User: The target is a DUF3048 C-terminal domain-containing protein from an unclassified Paenibacillus: MKFQLEKYRVSYVYDAESKLYKRYINGDPHKDLDTGEQLTCSNVVILGTEHKVLDDVGRLSVNLEMGGEAILLQQGKVIRGSWIRRADDVIRIIKDNVEVPFYPGKTYFNIVPNKPDFESHIKLE

The starting binder is a nanobody: QVQLVETGGGLVQPGGSLRLSCTASGFKYRIPFATWYRQAPGKQRELVAVIFWLVDYQNYTDSVRGRFTISRDNTKNMVYLQMNSLKPEDTAVYYCNVHGTESWGQGTQVTVSS

Predicted complex (target, then binder):
């Protein structure tokens, strides 16, 4: 299974034997600077977010408080749901009104714009 | 074709209240959530409030928290924004947007002036 963000060329490839996702940048293994080993994770989260352009220097403000669409990859499955953030809480992934817990291990969060639509920034193979 | 119609705007005194309505039509898919935005003259459109359909979750930008309440009517594809304790800085054109669309309505003008 392969997942790729269209505009940032970050991709993840699931390895069923290890049950880990291997991280790539522009098609090359994304390696830890200290160990030289490829970065892996148990969970891949994609968050749809509102972006605001700060015109003075071209910086972006990203809303990580208001919720949006989400995809969670874990154990080779694709879970399509929403992300929410209640007051003084962490971001949680919800599917069918039930929280989906993260699998133990590392989680990589990936942020994409809501516009033009969430799915347009995401390619699943 | 997706169509969005905002209504309920008007002129109101500081401290007053208005209820905005948004009617959405032309959807072929379930709507995951809806959002109210506002845009004051010469400023960028800013996010105001969000409401979800399939989870009991709403949220607000800090400047309206405690004063505005977003709600929905599942049977009519309607989204509302109850605006209480209005301030001059709330003056703007208010737009609804149903996520999954680039379409925007004409908006509804809210003017808070003494």
């Amino acid at each position: 299974m392969k997942f790729q963000l269209e505009k940032y060329r970050v991709s993840y490839v699931y390895d069923a034997e290890s049950k880990l996702y291997k991280r790539y940048i522009n098609g090359d293994p994304h390696k830890d600077l200290d160990t030289g080993e490829q970065l892996t994770c148990s969970n891949v989260v994609i968050l749809g977010t509102e972006h605001k352009v700060l015109d003075d220097v071209g910086r972006l403000s990203v809303n990580l408080e208001m919720g949006g669409e989400a995809i969670l990859l874990q154990q080779g499955k694709v879970i399509r749901g929403s992300w929410i953030r209640r007051a003084d809480d962490v971001i949680r992934i919800i599917k069918d009104n039930v929280e989906v817990p993260f699998y133990p291990g590392k989680t990589y969060f990936n942020i994409v714009p809501n516009k033009p639509d969430f799915e347009s920034h995401i390619k699943l193979e | 074709q997706v169509q969005l119609v905002e209504t309920g705007g008007g002129l109101v005194q500081p401290g007053g209240s208005l209820r905005l309505s948004c009617t959405a039509s032309g959807f072929k898919y379930r709507i995951p959530f809806a959002t109210w935005y506002r845009q004051a003259p010469g400023k960028q459109r800013e996010l105001v409030a969000v409401i979800f359909w399939l989870v009991d979750y709403q949220n607000y930008t800090d400047s309206v928290r405690g004063r505005f309440t977003i709600s929905r009517d599942n049977t009519k594809n309607m989204v509302y924004l109850q605006m209480n304790s209005l301030k001059p800085e709330d003056t703007a054109v208010y737009y609804c947007n149903v996520h999954g669309t680039e379409s925007w309505g004409q908006g509804t003008q809210v003017t808070v002036s003494s």

Where does it sit?

Reply: It covers the target's stretch from Glu65 to Glu69, along with Glu50, strand residues Ser82 and Ile84, and loop residues Arg85 and Arg86. The binder's CDR2 loop supplies most of the contacts. Numbering is sequential along each chain, without an antibody scheme. All structures and effects here come from computation, not experiment.

User: Does the F52L variant retain, exceed or fall short of the starting design's binding?

Reply: It is predicted to fall far short. The binder's Phe52, in CDR2, rests against target Gly67 and Ser82, and with leucine no reliable complex emerges. Glycine leaves the backbone exposed, which may suit a flat ring better than a branched side chain.

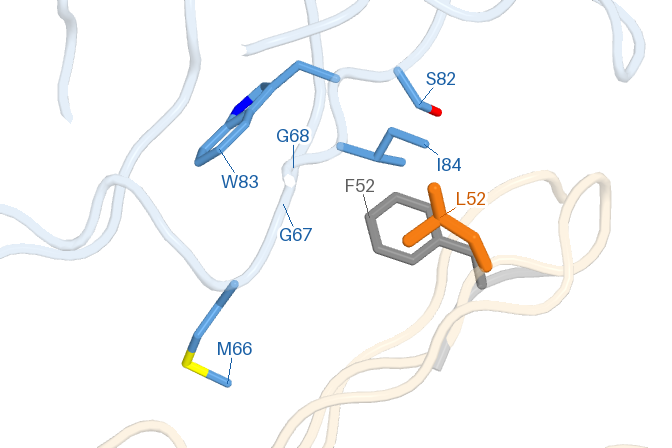
F52L near target Gly67 and Ser82, with the old side chain gray, the new one orange and target residues blue. Throughout, dashed lines are the polar contacts of just the one model drawn; only those that persist from model to model count as bonds in the text.

User: With F33W, is binding tightened or loosened?

Reply: Greatly loosened, by the look of the prediction. Phe33 in the binder's CDR1 lies on target Gly68, whereas the tryptophan variant cannot be placed with confidence. The larger ring system may not fit so close to the strand.

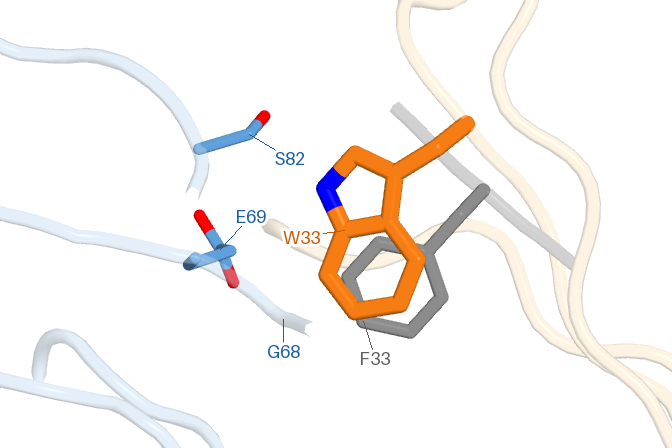
F33W beside target Gly68, Glu69 and Ser82.

User: Were the binder to carry Y57T/N59R, how would it fare?

Reply: Likely far worse than the start. In CDR2, Tyr57 hydrogen-bonds to the backbone of target Glu65 and Arg85 and lies against Met66, Ile84, Arg85 and Arg86. The binder's Asn59 also bonds to that Glu65 backbone and touches Met66. The variant has no dependable placement; threonine's short reach or arginine's bulk could be responsible.

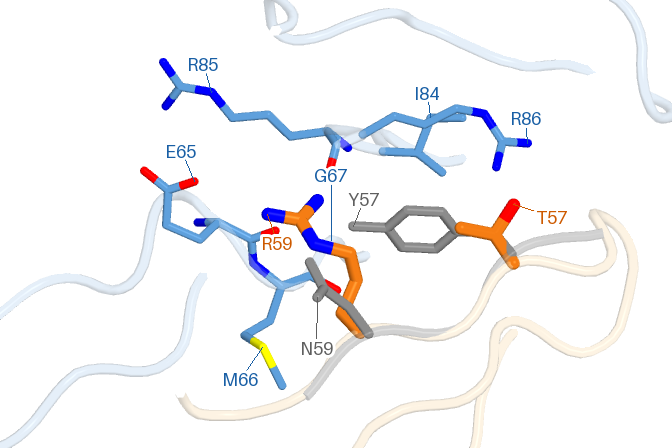
Y57T/N59R laid onto the earlier pose, near target Glu65, Met66 and Arg85.

User: Should Y57V/N59W go into affinity maturation?

Reply: No; it is predicted to undermine binding severely, and no convincing complex forms. Valine cannot supply tyrosine's hydrogen bonds, and tryptophan may crowd the target backbone that asparagine bonds to.

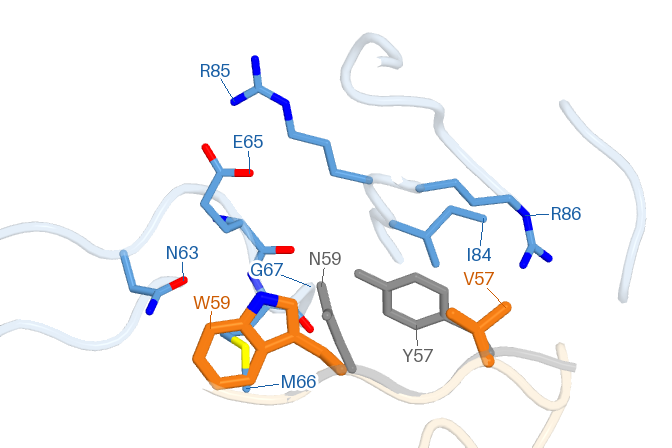
Y57V/N59W laid onto the earlier pose, near target Glu65, Met66 and Ile84.

User: Does N59D/T101G lose or gain affinity?

Reply: It loses a great deal of predicted affinity, leaving its position uncertain. Aspartate cannot donate a hydrogen bond to the target's Glu65 backbone, and it brings negative charge to an acidic region. The binder's Thr101, in CDR3, only grazes target Pro116, though glycine could make that CDR floppier.

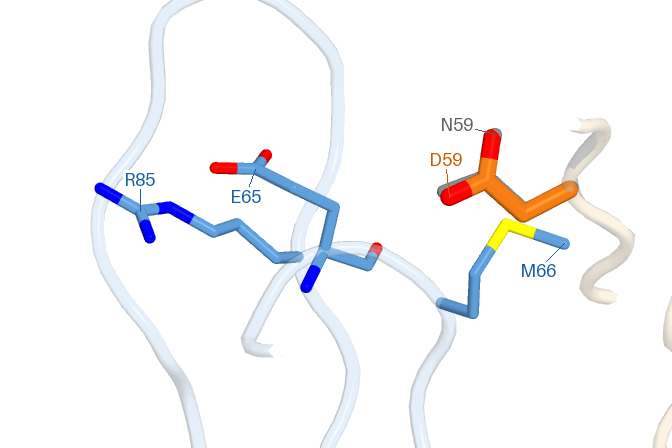
N59D laid onto the earlier pose, near target Glu65, Met66 and Arg85.

User: Does N59F/T101L match, exceed or fall short of the start?

Reply: Its computed binding falls far short, with no trustworthy pose. Phenylalanine gives up asparagine's bond to the target's Glu65 backbone, a plausible cause, although the leucine's effect cannot be separated out.

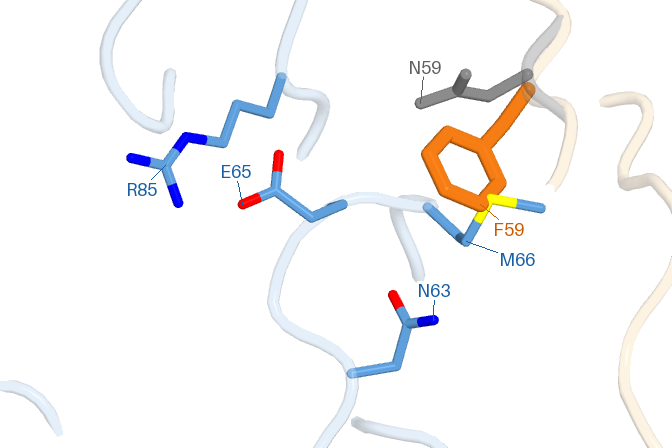
N59F laid onto the earlier pose, near target Asn63, Glu65 and Met66.

User: Does H99R tighten or loosen binding?

Reply: It tightens it, going by the prediction, and this becomes the best design so far. In CDR3, His99 hydrogen-bonds to and presses against target Glu69, while arginine only brushes it. Elsewhere, binder Leu47 picks up target Asn63. A positive charge may suit this acidic patch, but the contacts do not clearly explain the gain.

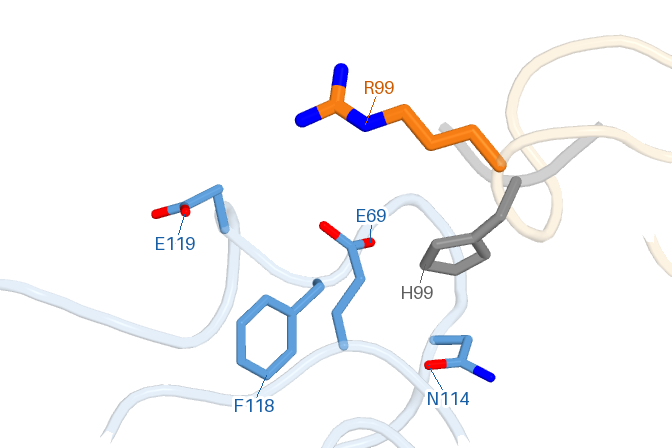
H99R near target Glu69, Phe118 and Glu119.

User: How would that design fare with F33N/F52K added?

Reply: Likely far worse. The binder's two phenylalanines together cover target Gly67, Gly68, Glu69, Ser82 and Ile84. With polar side chains there, no credible arrangement emerges, presumably because the flat packing surfaces are gone.

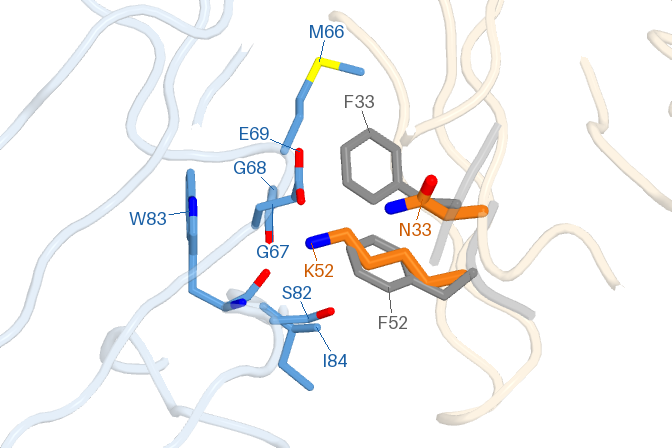
F33N/F52K laid onto the earlier pose, near target Gly67, Gly68 and Ser82.

User: Should T101E/E102D be taken forward?

Reply: Yes; it boosts predicted binding and joins H99R in the best design so far. Both original CDR3 residues merely skim target Pro116. Now Glu101 lies against target Asp117, while Asp102 meets target Lys115 and Pro116, forming a backbone-to-backbone hydrogen bond with the latter. Binder Tyr37, Gly100 and Trp104 also engage Lys115, though the contact with target Asn63 goes. Closer seating on this loop seems to outweigh placing Glu101 near the target's similarly charged Glu69.

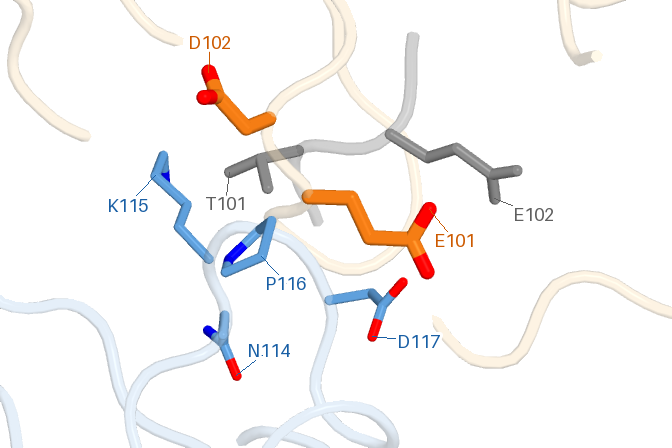
T101E/E102D beside target Lys115, Pro116 and Asp117.

User: Does L54T/D56P lose or gain affinity against that design?

Reply: It loses heavily in the prediction. Both CDR2 positions keep backbone hydrogen bonds, 54 with target Asn97 and 56 with target Arg86. Some contacts appear, but binder Tyr37 and Gly100 let go of target Lys115, and binder Phe52 trades target Gly68 for Ile84. Proline's rigidity might reshape the loop and shift the binder, though neither replacement is tested alone.

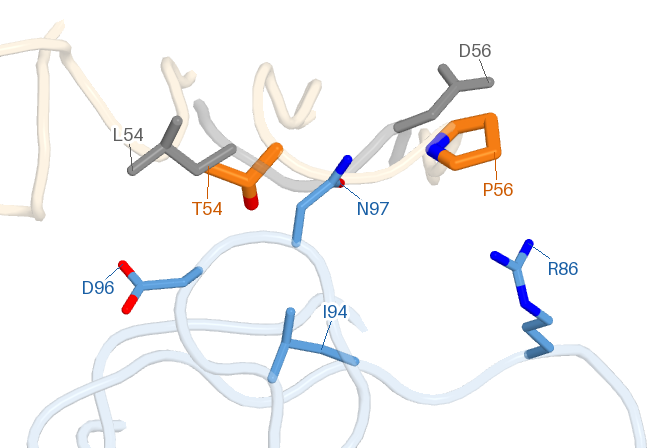
L54T/D56P near target Arg86, Ile94 and Asn97.

User: Does F52L/N59S retain, exceed or fall short of the best design so far?

Reply: Its modelled binding falls short. Leu52 reaches only target Gly67, where phenylalanine also covers Gly68 and Ser82. Ser59 bonds to the backbone of target Met66 instead of Glu65. Binder Asp102 gains a salt bridge to target Lys115, but binder Phe33 leaves target Gly68, and framework residues Tyr37 and Gln44 lose hydrogen bonds. Thinner coverage of the glycines probably contributes.

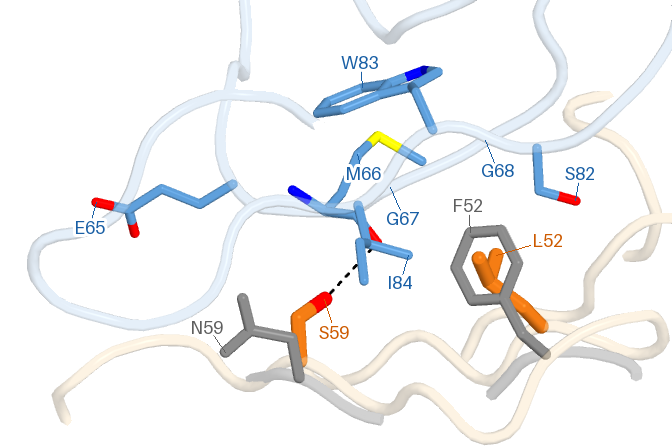
F52L/N59S near target Glu65, Met66, Gly67 and Ser82.

User: With P32S/L54T, is binding tighter or looser?

Reply: Tighter, according to the prediction, so both are carried forward. In CDR1, Pro32 has no lasting contact, whereas serine hydrogen-bonds to target Glu69. Thr54 keeps leucine's backbone bond with target Asn97 and adds a bond to Ser82. Binder Arg99 gains a salt bridge to target Glu119, although binder Glu101 now sits near that acid instead of Glu69. Small hydroxyl groups seem to suit these polar partners. This casts suspicion on proline in L54T/D56P, without proving it responsible.

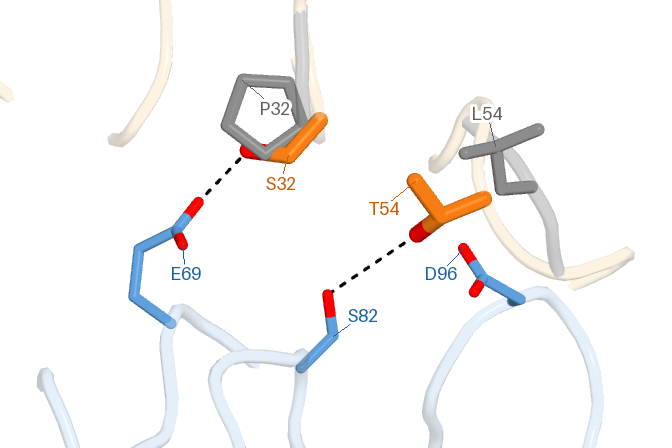
P32S/L54T near target Glu69, Ser82 and Asp96.

User: Were this design to carry T54V/G100S, how would it fare?

Reply: Likely far worse. Valine resembles threonine without the hydroxyl, and it only leans on target Asn97, losing the bonds to that residue and Ser82. The binder's Gly100 makes a backbone bond to target Lys115, while serine there scarcely reaches target Glu69. Binder Phe52 also slips off the target's glycines. Either replacement could drive the shift.

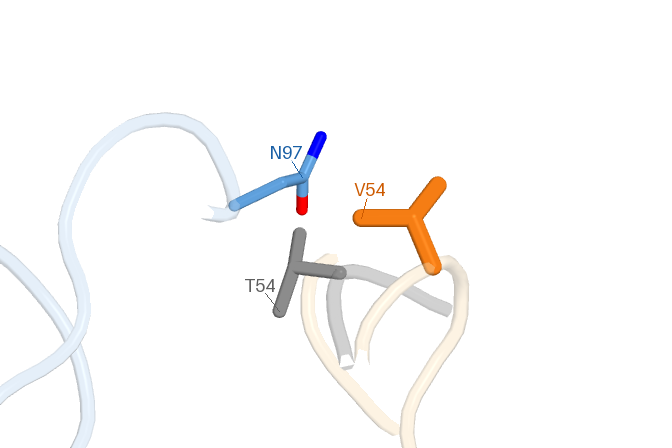
T54V beside target Asn97, with the old binder laid onto the new pose.

User: Does D102S belong in the maturation round?

Reply: No; it is expected to weaken binding sharply. The binder's Asp102 holds target Lys115 and Pro116, but serine makes only glancing contact with Pro116. Binder Ser32 and Thr54 also lose their bonds to target Glu69 and Ser82. Aspartate's charge beside the lysine may help seat the whole binder.

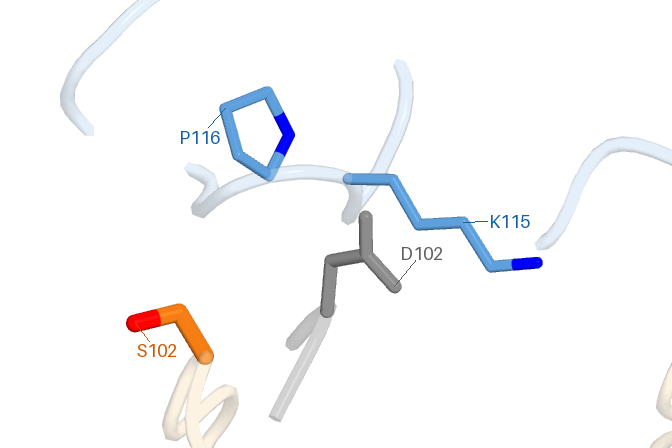
D102S beside target Lys115 and Pro116.

User: Is affinity lost or gained with F33Y/Y57V?

Reply: Much is predicted to be lost, and the binder finds no reliable position. Valine removes the ring spanning target Ile84, Arg85 and Arg86, along with its hydrogen bonds. The added hydroxyl at binder position 33 may also fit poorly against target Gly68 and Glu69.

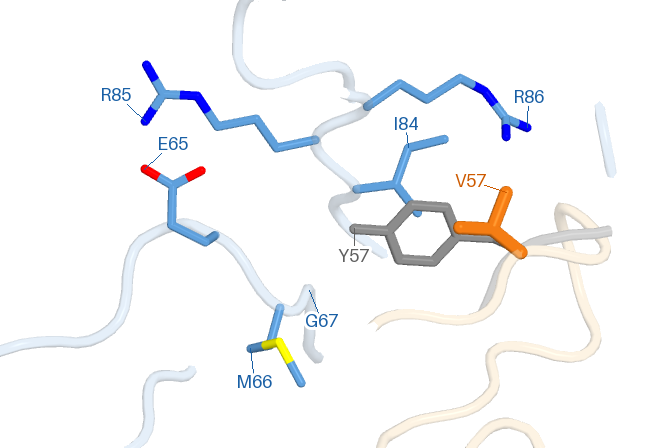
Y57V laid onto the earlier pose, near target Glu65, Ile84, Arg85 and Arg86.

User: Does F33Y/F52Y retain, exceed or fall short of the best binding so far?

Reply: It is computed to fall far short, with no well-defined complex. Both binder rings normally lie over the target's glycine stretch, and each gains only a hydroxyl. At least one site may lack the room or a bonding partner for it.

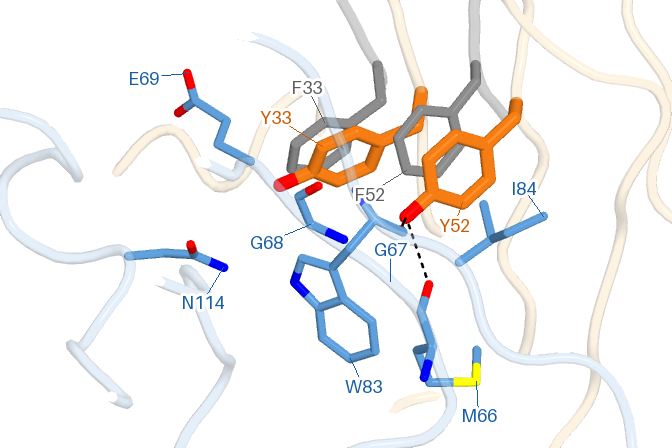
F33Y/F52Y near target Gly67, Gly68 and Glu69.

User: Does Y57L tighten or loosen binding?

Reply: It loosens it, as modelled. Leucine still touches target Ile84 but loses tyrosine's bonds to the Glu65 and Arg85 backbone and its packing against Arg85 and Arg86. The binder's neighbouring Asp56 also loses its bond to Arg86. Hydrophobic bulk appears to do only part of tyrosine's job.

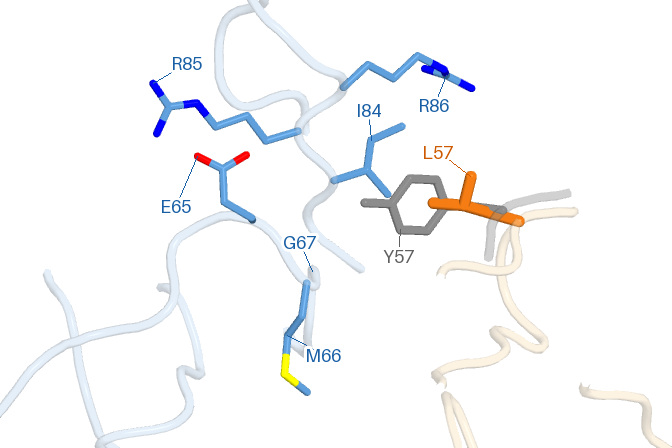
Y57L near target Glu65, Ile84, Arg85 and Arg86.

User: Which design is best overall?

Reply: The one carrying P32S/L54T/H99R/T101E/E102D: QVQLVETGGGLVQPGGSLRLSCTASGFKYRISFATWYRQAPGKQRELVAVIFWTVDYQNYTDSVRGRFTISRDNTKNMVYLQMNSLKPEDTAVYYCNVRGEDSWGQGTQVTVSS

It is predicted to bind far better than the start, with a confidently modelled interface.

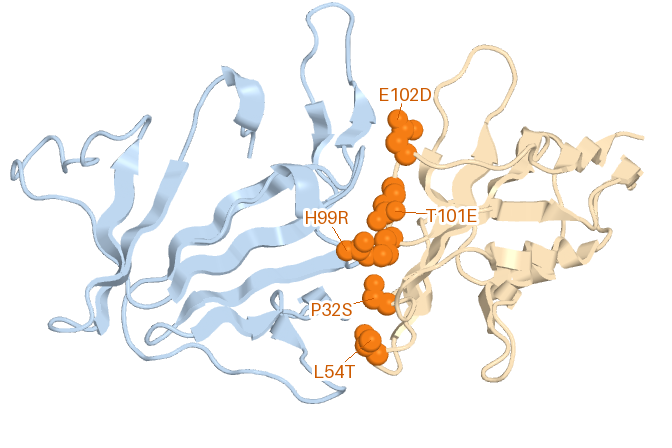
The final complex, with the target pale blue, the binder pale orange and side chains that differ from the start as orange spheres.

User: What does this target want from a binder?

Reply: The predictions favor an aromatic centre: phenylalanines at binder positions 33 and 52 over target Gly67 and Gly68, and tyrosine at 57 to lie along target Ile84 to Arg86 while bonding to backbone. Asparagine looks preferable at binder position 59, though it is never replaced alone.

Around that centre, they favor small hydroxyl side chains at binder positions 32 and 54, facing target Glu69 and Ser82. In CDR3, they favor Arg99, which ends up in salt bridges with target Glu69 and Glu119, followed by Gly100, Glu101 and Asp102 along the target's Lys115 to Asp117 loop. Of these outer positions, only 99 and 102 have support from single replacements.

They argue against resizing the central rings or making the phenylalanines more polar, and against trading the binder's Asp102 for serine. Less certainly, since each comes with another replacement, they disfavor valine at binder position 54, proline at 56 and serine at 100.